# Fitting a minibinder to a DUF4253 protein

The surface this binder covers is built from loops and strands, and it is rich in aspartate and glutamate, with aromatic and other nonpolar side chains scattered between them. It belongs to a DUF4253 domain-containing protein from Brachybacterium phenoliresistens. The binder is a 74-residue helical miniprotein.

Target sequence: MSTPLERITALVADRLGEDGQFTSTPVLTLEEFFEGNEAEGSILCNVVRDPQDLGSLVPPQEAFEIFSEIRDRSEVADVRIALTMFDDPDWPFSDTVLVETIATPEEARGWFEEEIGPDEVDPLAPDDDLVDVVRELGMDPDRVLVLWWD

Starting binder: MVTYKDIKKLAKPYRGLREARKASSIIKYYHFKIVKRTGKPFSQEDYIELYNLIKDHFEKNKEKYLRALRKKKR

In silico complex, binder last:
């Protein structure tokens, strides 16, 4: 029986290059990224509830609840996690969430409490290298918003 | 005093570029990882160090990023 870390490592191994960077962006389901994830800082390590306290990070299981609630909205077809780095033996790092939705960027910003919401919400640009990735996953690239935390 | 919001402002002019967003995120990721391994709460020195790392990156790459932003706006 594999541990959660062994499972997610195997999922992304063929896309992992040198220096903990990916040769192509892994895009995971919420369950693939969050099941068994107790690694603080693996998702949105740059989101703090108190700007004076970098130790006030949003925990992974709370993020899982937040994104699951977003996925349950009638205007949202899917929510996925785009990975940024994997050089930490604990868990891959992500600061980017992809949402397939008819909502506008402004409407999507409204899904979040002010202090934990994304810094940027943009439609997926037609020349973005993620276009082919999301299309392979069955998402409509014209309906994908890229949510990014700085 | 330096806050995390002050650090975010350094990258703000360049946020139209995913390359610049990614660079900012990677710098923060490594800085957080190093400080977190000490087991100590983040101090003002840690915030100042991160601020300077981000500032130095964007000063070094300013012309490259501004050129890329002009190309996107055509």
């Amino acid at each position: 029986m594999s541990t959660p870390l062994e499972r997610i490592t195997a999922l992304v191994a063929d896309r992992l290059g040198e220096d903990g960077q990916f040769t192509s962006t892994p895009v995971l389901t919420l369950e693939e990224f969050f099941e068994g994830n107790e690694a603080e800082g693996s998702i949105l390590c740059n989101v703090v509830r108190d700007p004076q306290d970098l130790g006030s990070l949003v925990p992974p299981q709370e993020a899982f609840e937040i994104f699951s609630e977003i996925r349950d909205r009638s205007e949202v077809a899917d929510v996925r996690i785009a990975l940024t780095m994997f050089d930490d033996p604990d868990w891959p790092f992500s600061d980017t969430v992809l949402v397939e939705t008819i909502a506008t960027p402004e409407e999507a910003r409204g899904w979040f409490e002010e202090e934990i919401g994304p810094d940027e919400v943009d439609p997926l640009a037609p020349d973005d290298d993620l276009v082919d990735v999301v299309r392979e996953l069955g998402m409509d690239p014209d309906r994908v918003l890229v949510l990014w935390w700085d | 005093m330096v806050t995390y919001k002050d650090i975010k402002k350094l990258a703000k002019p360049y946020r139209g570029l995913r390359e610049a967003r990614k660079a900012s995120s990677i710098i923060k990721y490594y800085h957080f990882k190093i400080v977190k391994r000490t087991g100590k709460p983040f101090s003002q020195e840690d915030y100042i160090e991160l601020y300077n790392l981000i500032k130095d990156h964007f000063e070094k790459n300013k012309e490259k990023y501004l050129r890329a932003l002009r190309k996107k706006k055509r």

Nothing here is measured: structures and binding outcomes alike are computational predictions. Each candidate makes one or two edits to the parent, the best design so far. Edited residues always belong to the binder, and the partners they touch belong to the target.

## Around the target's Asp150

The first candidate combines Tyr4 to Asp with Ser24 to Phe. Tyr4, in the first helix, rests on the target's Asn46 and hydrogen bonds to its backbone, while Ser24, in the second helix, hydrogen bonds to Asp150. Together, the edits sharply weaken predicted affinity. Asp4 brings a negative charge close to Asp150, and Phe24 lies against Trp148 and Asp150 without the hydrogen bond. Charge repulsion and the missing bond could both contribute.

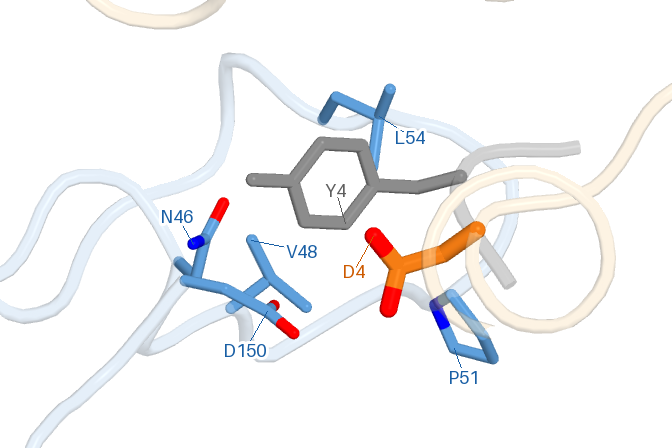
Tyr4 to Asp near Asn46 and Asp150, with the old side chain in gray, the new one in orange and target residues in blue. Each close-up shows one of several predicted models, with close polar atoms joined by dashes; the text counts only contacts that most of the models share.

Next come Ala11 to Arg, in the first helix, and Phe42 to His, in a loop. Ala11 only grazes the target's Asp150, and Phe42 sits on Leu54. In the model, this mutant looks like a step backward. His42 still meets Leu54, and Arg11 reaches Trp148 and forms salt bridges with Glu120 and Asp150. But the binder shifts, and its Arg15 loses Asp119 and Trp148. The new arginine may be competing with its neighbor for the same site.

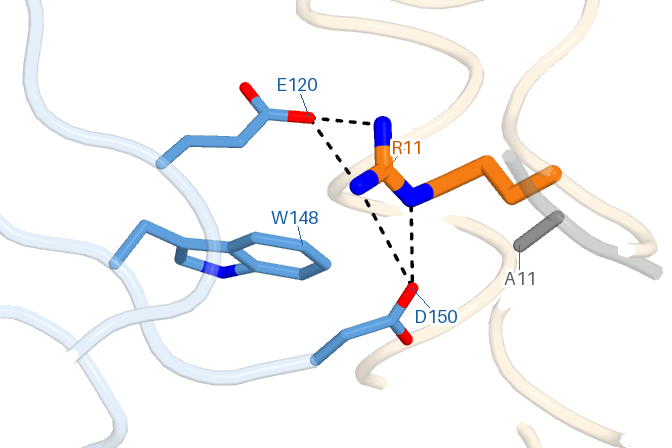
Ala11 to Arg, with the target's Glu120, Trp148 and Asp150.

## Facing Asp87 and the Leu54 loop

Another candidate pairs Tyr30 to Arg with Phe42 to Ala. Tyr30, in the second helix, lies against the target's Met85 and Asp87 and hydrogen bonds to the latter; Phe42 covers Leu54. The result is a binder predicted to grip more firmly than the parent. Arg30 forms a salt bridge with Asp87, while Ala42 makes scant contact with Leu54. Matching a positive charge to this acidic loop is a plausible benefit, though the edits are not tested apart. Both carry forward.

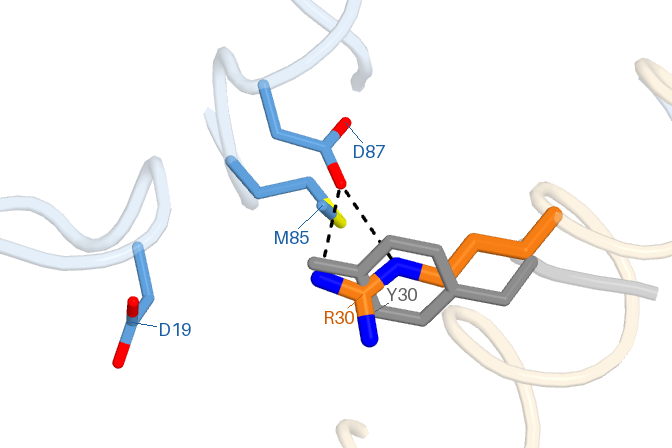
Tyr30 to Arg, with the target's Asp19, Met85 and Asp87.

Phe32 to Arg changes a second-helix residue that nestles against the target's Glu40, Gly41 and Leu57. This is likely a better binder than the parent, according to the prediction. Arg32 hydrogen bonds to the backbone of Cys45 and Leu54, and lies along both residues and Leu57. Arginine seems to do two jobs here: its carbon chain covers nonpolar surface, and its tip donates hydrogen bonds that phenylalanine cannot. The parent now includes Arg32.

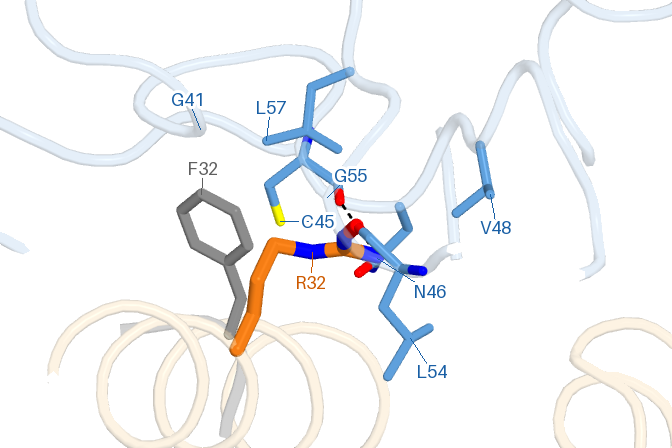
Phe32 to Arg, with the target's Cys45, Leu54 and Leu57.

Lys22 to Thr comes with Arg32 to Leu. Lys22, earlier in the same helix, leans on the target's Thr84, and Arg32 holds the contacts just described. The variant's predicted affinity drops. Thr22 just brushes Thr84 and Asp95, and Leu32 keeps only Leu54. Nonpolar contact alone seems a poor substitute for arginine's backbone bonds, although the threonine may share the blame.

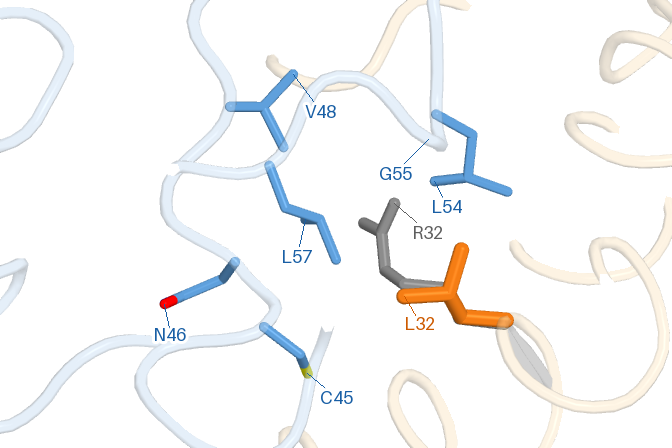
Arg32 to Leu, with the target's Cys45, Leu54 and Leu57.

## Charged and aromatic side chains on the first two helices

The next edits are Lys8 to Glu and Lys28 to Gln. Lys8 forms a salt bridge with the target's Asp119 and hydrogen bonds to the Asn46 backbone; Lys28 touches Asn46 and pairs with Asp150. These changes greatly weaken computed affinity. The model cannot place the binder with confidence, so new contacts cannot be read. Removing positive charges and adding a negative one probably suits this acidic surface badly.

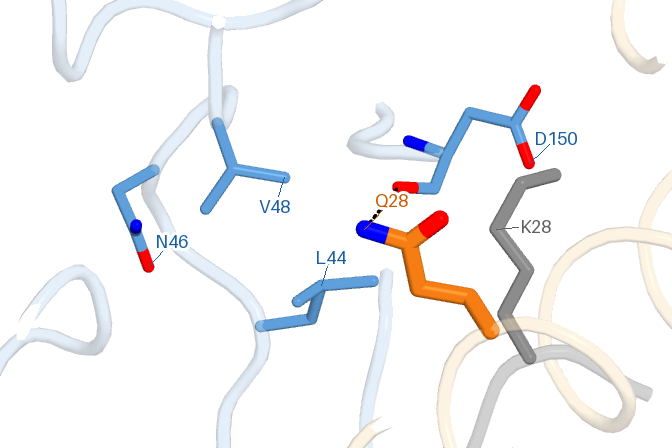
Lys28 to Gln, with the target's Asn46 and Asp150.

Lys22 to Gln and Arg32 to Ala revisit the residue on the target's Thr84 and the one spanning Cys45, Leu54 and Leu57. Honestly, the prediction makes this mutant look like a big step backward. Gln22 still reaches Thr84, but Ala32 finds no lasting partner, and the binder's Arg15 loses its salt bridge to Asp150. Shortening residue 32 is the likelier cause.

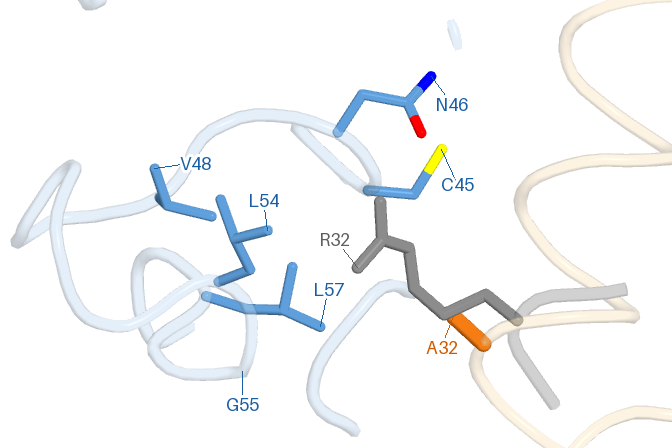
Arg32 to Ala, with the target's Cys45, Leu54 and Leu57.

Arg18 to Ile and Tyr29 to Trp both fall in the second helix. Arg18 forms salt bridges with the target's Asp128 and Asp129 and touches Leu130, while Tyr29 sits among Cys45, Met85 and Phe93. The pair yields a far looser predicted grip than the parent's. Ile18 hardly reaches Asp128. Trp29 keeps Cys45 and Phe93, swaps Met85 for Asp88 and hydrogen bonds to Asp87. Lost charge pairing may outweigh whatever the larger ring adds, or the ring may itself fit poorly.

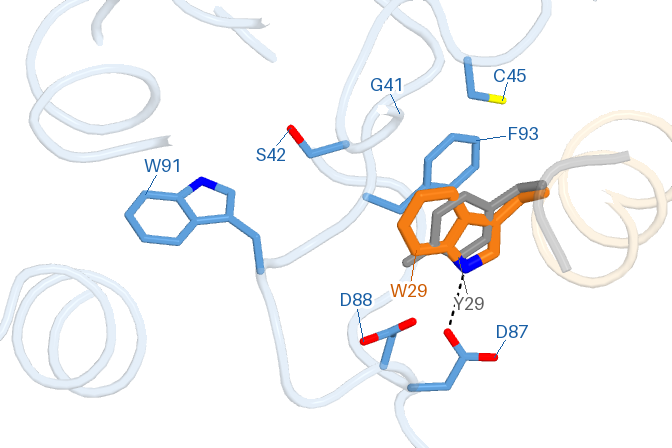
Tyr29 to Trp, with the target's Cys45, Asp87, Asp88 and Phe93.

Lys8 to Arg and Arg18 to Lys exchange one basic side chain for the other. Lys8 engages the target's Asp119 and Asn46 backbone, and Arg18 engages Asp128, Asp129 and Leu130. The model rates this a much poorer binder than the parent. Both positions keep their salt bridges, but the Asn46 bond and the Leu130 contact disappear, as does the bridge from the binder's Arg15 to Glu120. Side-chain shape apparently matters as well as charge at one or both sites.

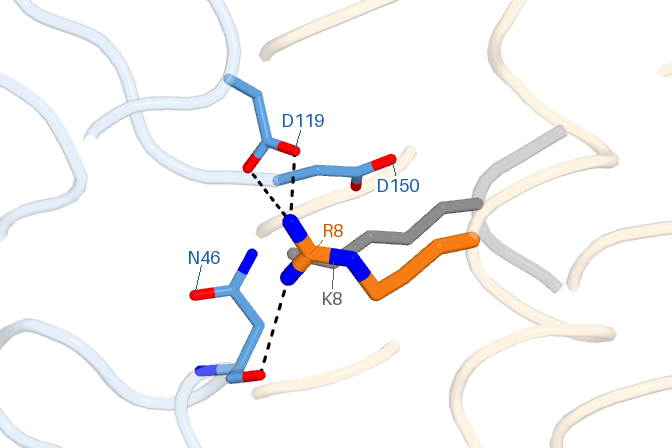
Lys8 to Arg, with the target's Asn46, Asp119 and Asp150.

## Along the second helix

Ser24 to Ala removes the hydroxyl that hydrogen bonds to the target's Asp150. The variant's predicted affinity falls steeply. Ala24 makes no consistent contact, and the binder's Ser25 and Arg30 lose touch with Phe93 and Met85, respectively. Since this edit comes alone, it suggests that a small hydrogen-bond donor here helps seat the helix.

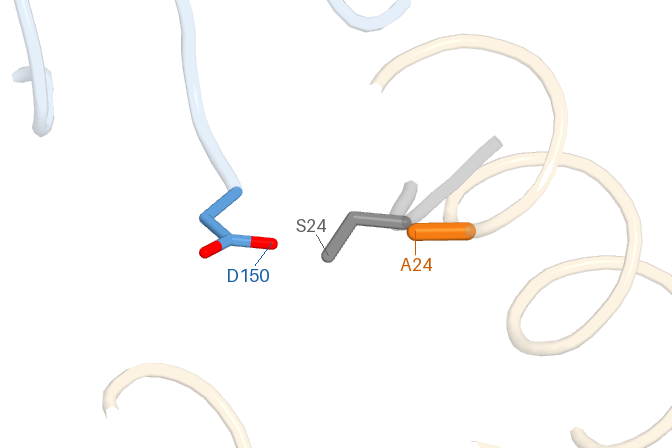
Ser24 to Ala, with the target's Asp150.

Lys28 to Tyr is paired with Ala42 to Met. Lys28 lies against the target's Asn46 and forms a salt bridge with Asp150, and Ala42 now touches Leu54. The combination strongly weakens modelled affinity. Tyr28 keeps both neighbors but loses the salt bridge, Met42 only skims Leu54, and the binder's Arg32 no longer lies snugly on Cys45 and Leu54. As with glutamine at position 28, the missing charge is a suspect, though neither edit is isolated.

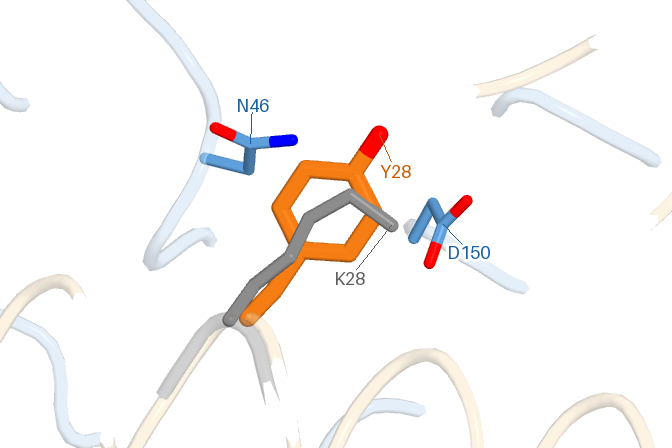
Lys28 to Tyr, with the target's Asn46 and Asp150.

Arg18 to His changes only the residue that reaches the target's Asp128, Asp129 and Leu130. The computed result looks like a major step backward. His18 retains Leu130 but neither salt bridge, and the binder shifts, with its Tyr4 losing contacts to Asn46, Val48 and Leu54. Histidine is shorter and mostly neutral, so it probably cannot reproduce arginine's combination of charge and reach.

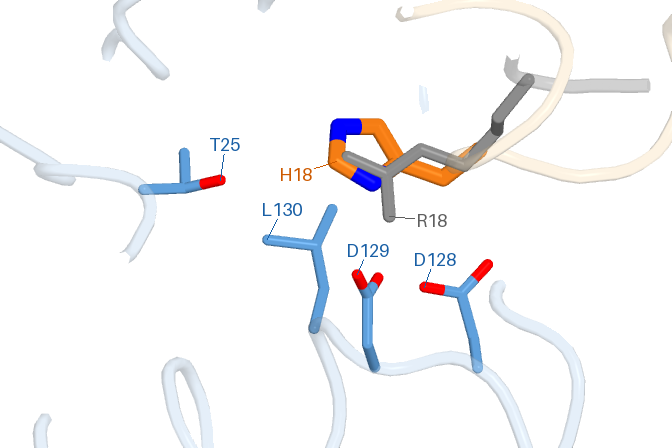
Arg18 to His, with the target's Asp128, Asp129 and Leu130.

Ile26 to Met alters a side chain resting on the target's Thr84 and Met85. It yields a binder predicted to hold on much less firmly than the parent. Met26 keeps both partners and adds Phe93, while the binder's Arg30 loses Met85. These contacts do not explain so large a drop.

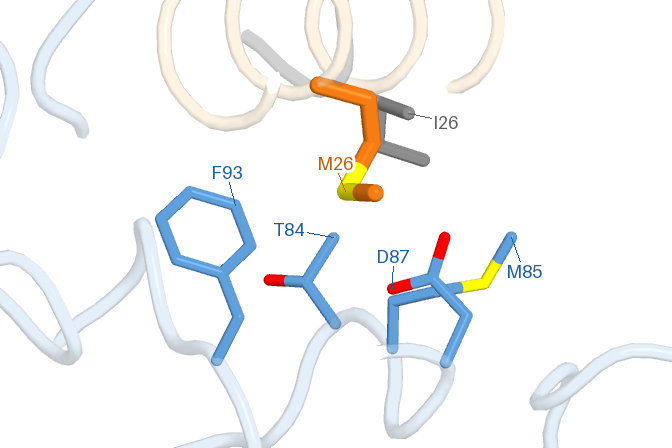
Ile26 to Met, with the target's Thr84, Met85 and Phe93.

Arg32 to Pro replaces the side chain that bonds to the target's Cys45 and Leu54 backbone and touches Leu57. This is likely a far poorer binder than the parent, in the model. Pro32 has no stable contact, and the binder settles in a different position. Like leucine and alanine, proline cannot supply arginine's hydrogen bonds, and it may also distort the helix.

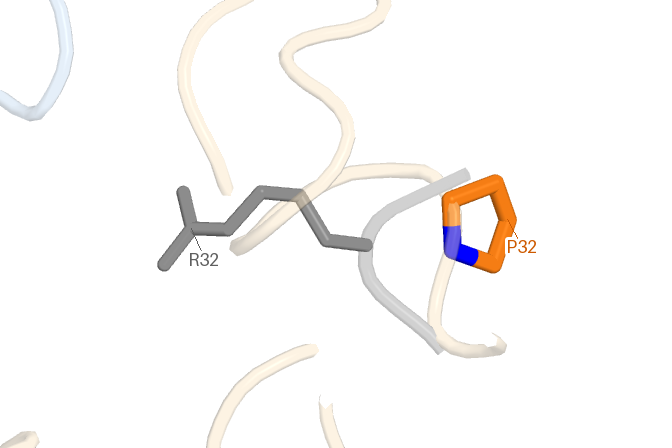
Arg32 to Pro, with the old binder laid onto the new pose and no target residue near enough to draw.

Lys22 to Arg changes the residue lying against the target's Thr84. Predicted affinity stays about the same. Arg22 hydrogen bonds to the Thr84 backbone, with no evident net benefit, so either long basic side chain seems acceptable. The parent keeps its lysine.

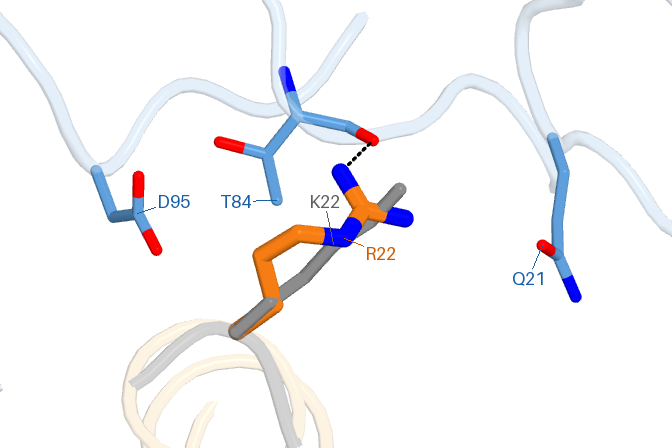
Lys22 to Arg, with the target's Gln21, Thr84 and Asp95.

## Beside the target's Trp148

Another candidate makes Arg15 to Tyr and Ala42 to Phe. Arg15, in the first helix, lies on the target's Trp148 and forms salt bridges with Glu120 and Asp150; Ala42 touches Leu54. The two edits improve predicted affinity. Tyr15 fits against Glu120, Trp148 and Asp150 and hydrogen bonds to Asp150. Phe42 covers Leu54 and Gly55, and the binder's Arg37 gains a salt bridge with Asp88. Broader contact from the rings may more than repay the lost charge, though neither can be credited alone. Both edits enter the parent.

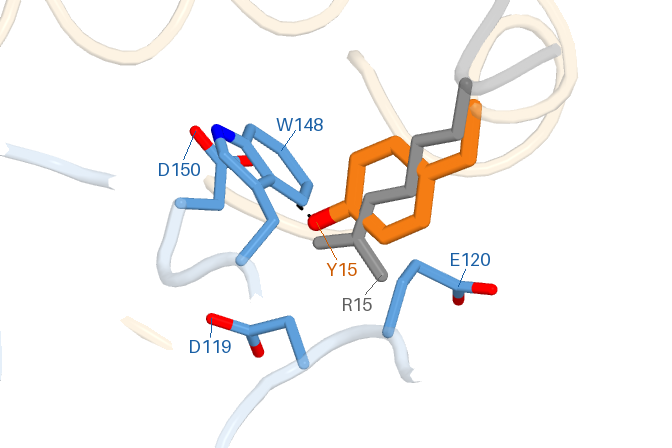
Arg15 to Tyr, with the target's Glu120, Trp148 and Asp150.

Ser24 to Tyr and Ser25 to Gly change adjacent serines that hydrogen bond to the target's Asp150 and Asp95, respectively. This mutant looks like a large step backward in the prediction. Tyr24 still bonds to Asp150 and also meets Trp148, but Gly25 scarcely reaches Phe93 or Asp95, and the binder's Lys28 loses its close fit against Asp150. The ring may crowd the site, while glycine gives up a hydrogen bond and may loosen the helix.

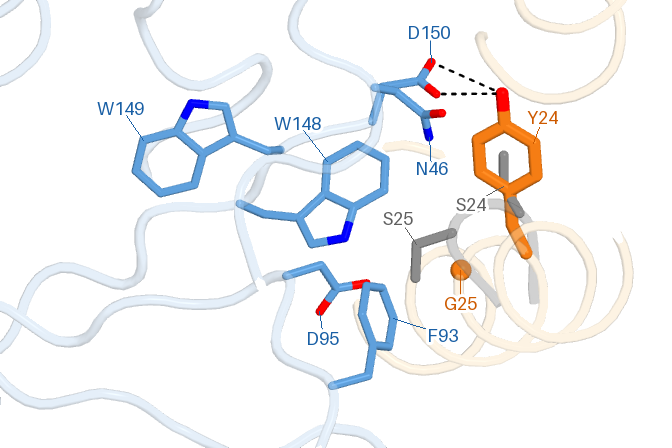
Ser24 to Tyr and Ser25 to Gly, with the target's Phe93, Asp95, Trp148 and Asp150.

## The whole interface

The best design overall carries Arg15 to Tyr, Tyr30 to Arg and Phe32 to Arg, with position 42 back at its original phenylalanine. It is predicted to bind far better than the starting design, and its interface is modelled with confidence.

Final binder: MVTYKDIKKLAKPYYGLREARKASSIIKYRHRKIVKRTGKPFSQEDYIELYNLIKDHFEKNKEKYLRALRKKKR

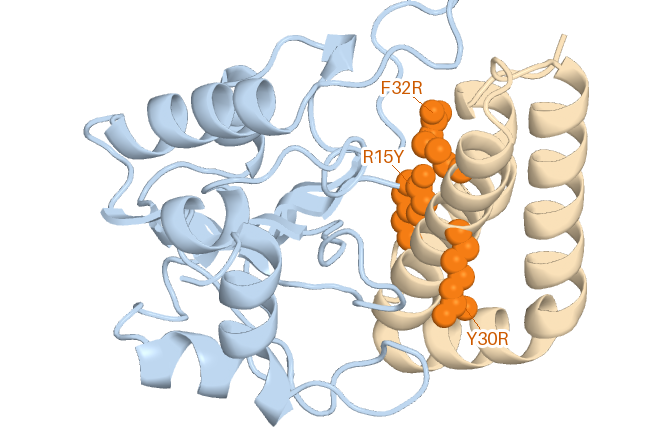
The final complex, with the target in pale blue, the binder in pale orange and side chains that differ from the start as orange spheres.

The predictions favor a binder that meets this target's acids with well-placed basic side chains: Lys8 at the target's Asp119, Arg18 at Asp128, Arg21 at Asp122, Lys28 at Asp150 and Arg30 at Asp19 and Asp87. They also favor Arg32 against the target's Cys45 backbone and Leu57, and small hydroxyl-bearing residues, Ser24 and Ser25, at Asp150 and Asp95. Between the charges, the preferred design puts Tyr4 on the target's Asn46, Tyr15 on Trp148, Ile26 and Tyr29 on Met85, and Phe42 on Leu54.

Single edits give the clearest support to Arg18, Ser24, Ile26 and Arg32, and show that position 22 takes lysine or arginine; the other preferences rest on paired edits or modelled contacts alone. The predictions argue against acidic side chains near the target's Asp119 and Asp150, bulky rings at binder position 24, and nonpolar replacements for Arg32. They also caution against treating positive charge as enough, since the favored side chains match the shape of their sites as well.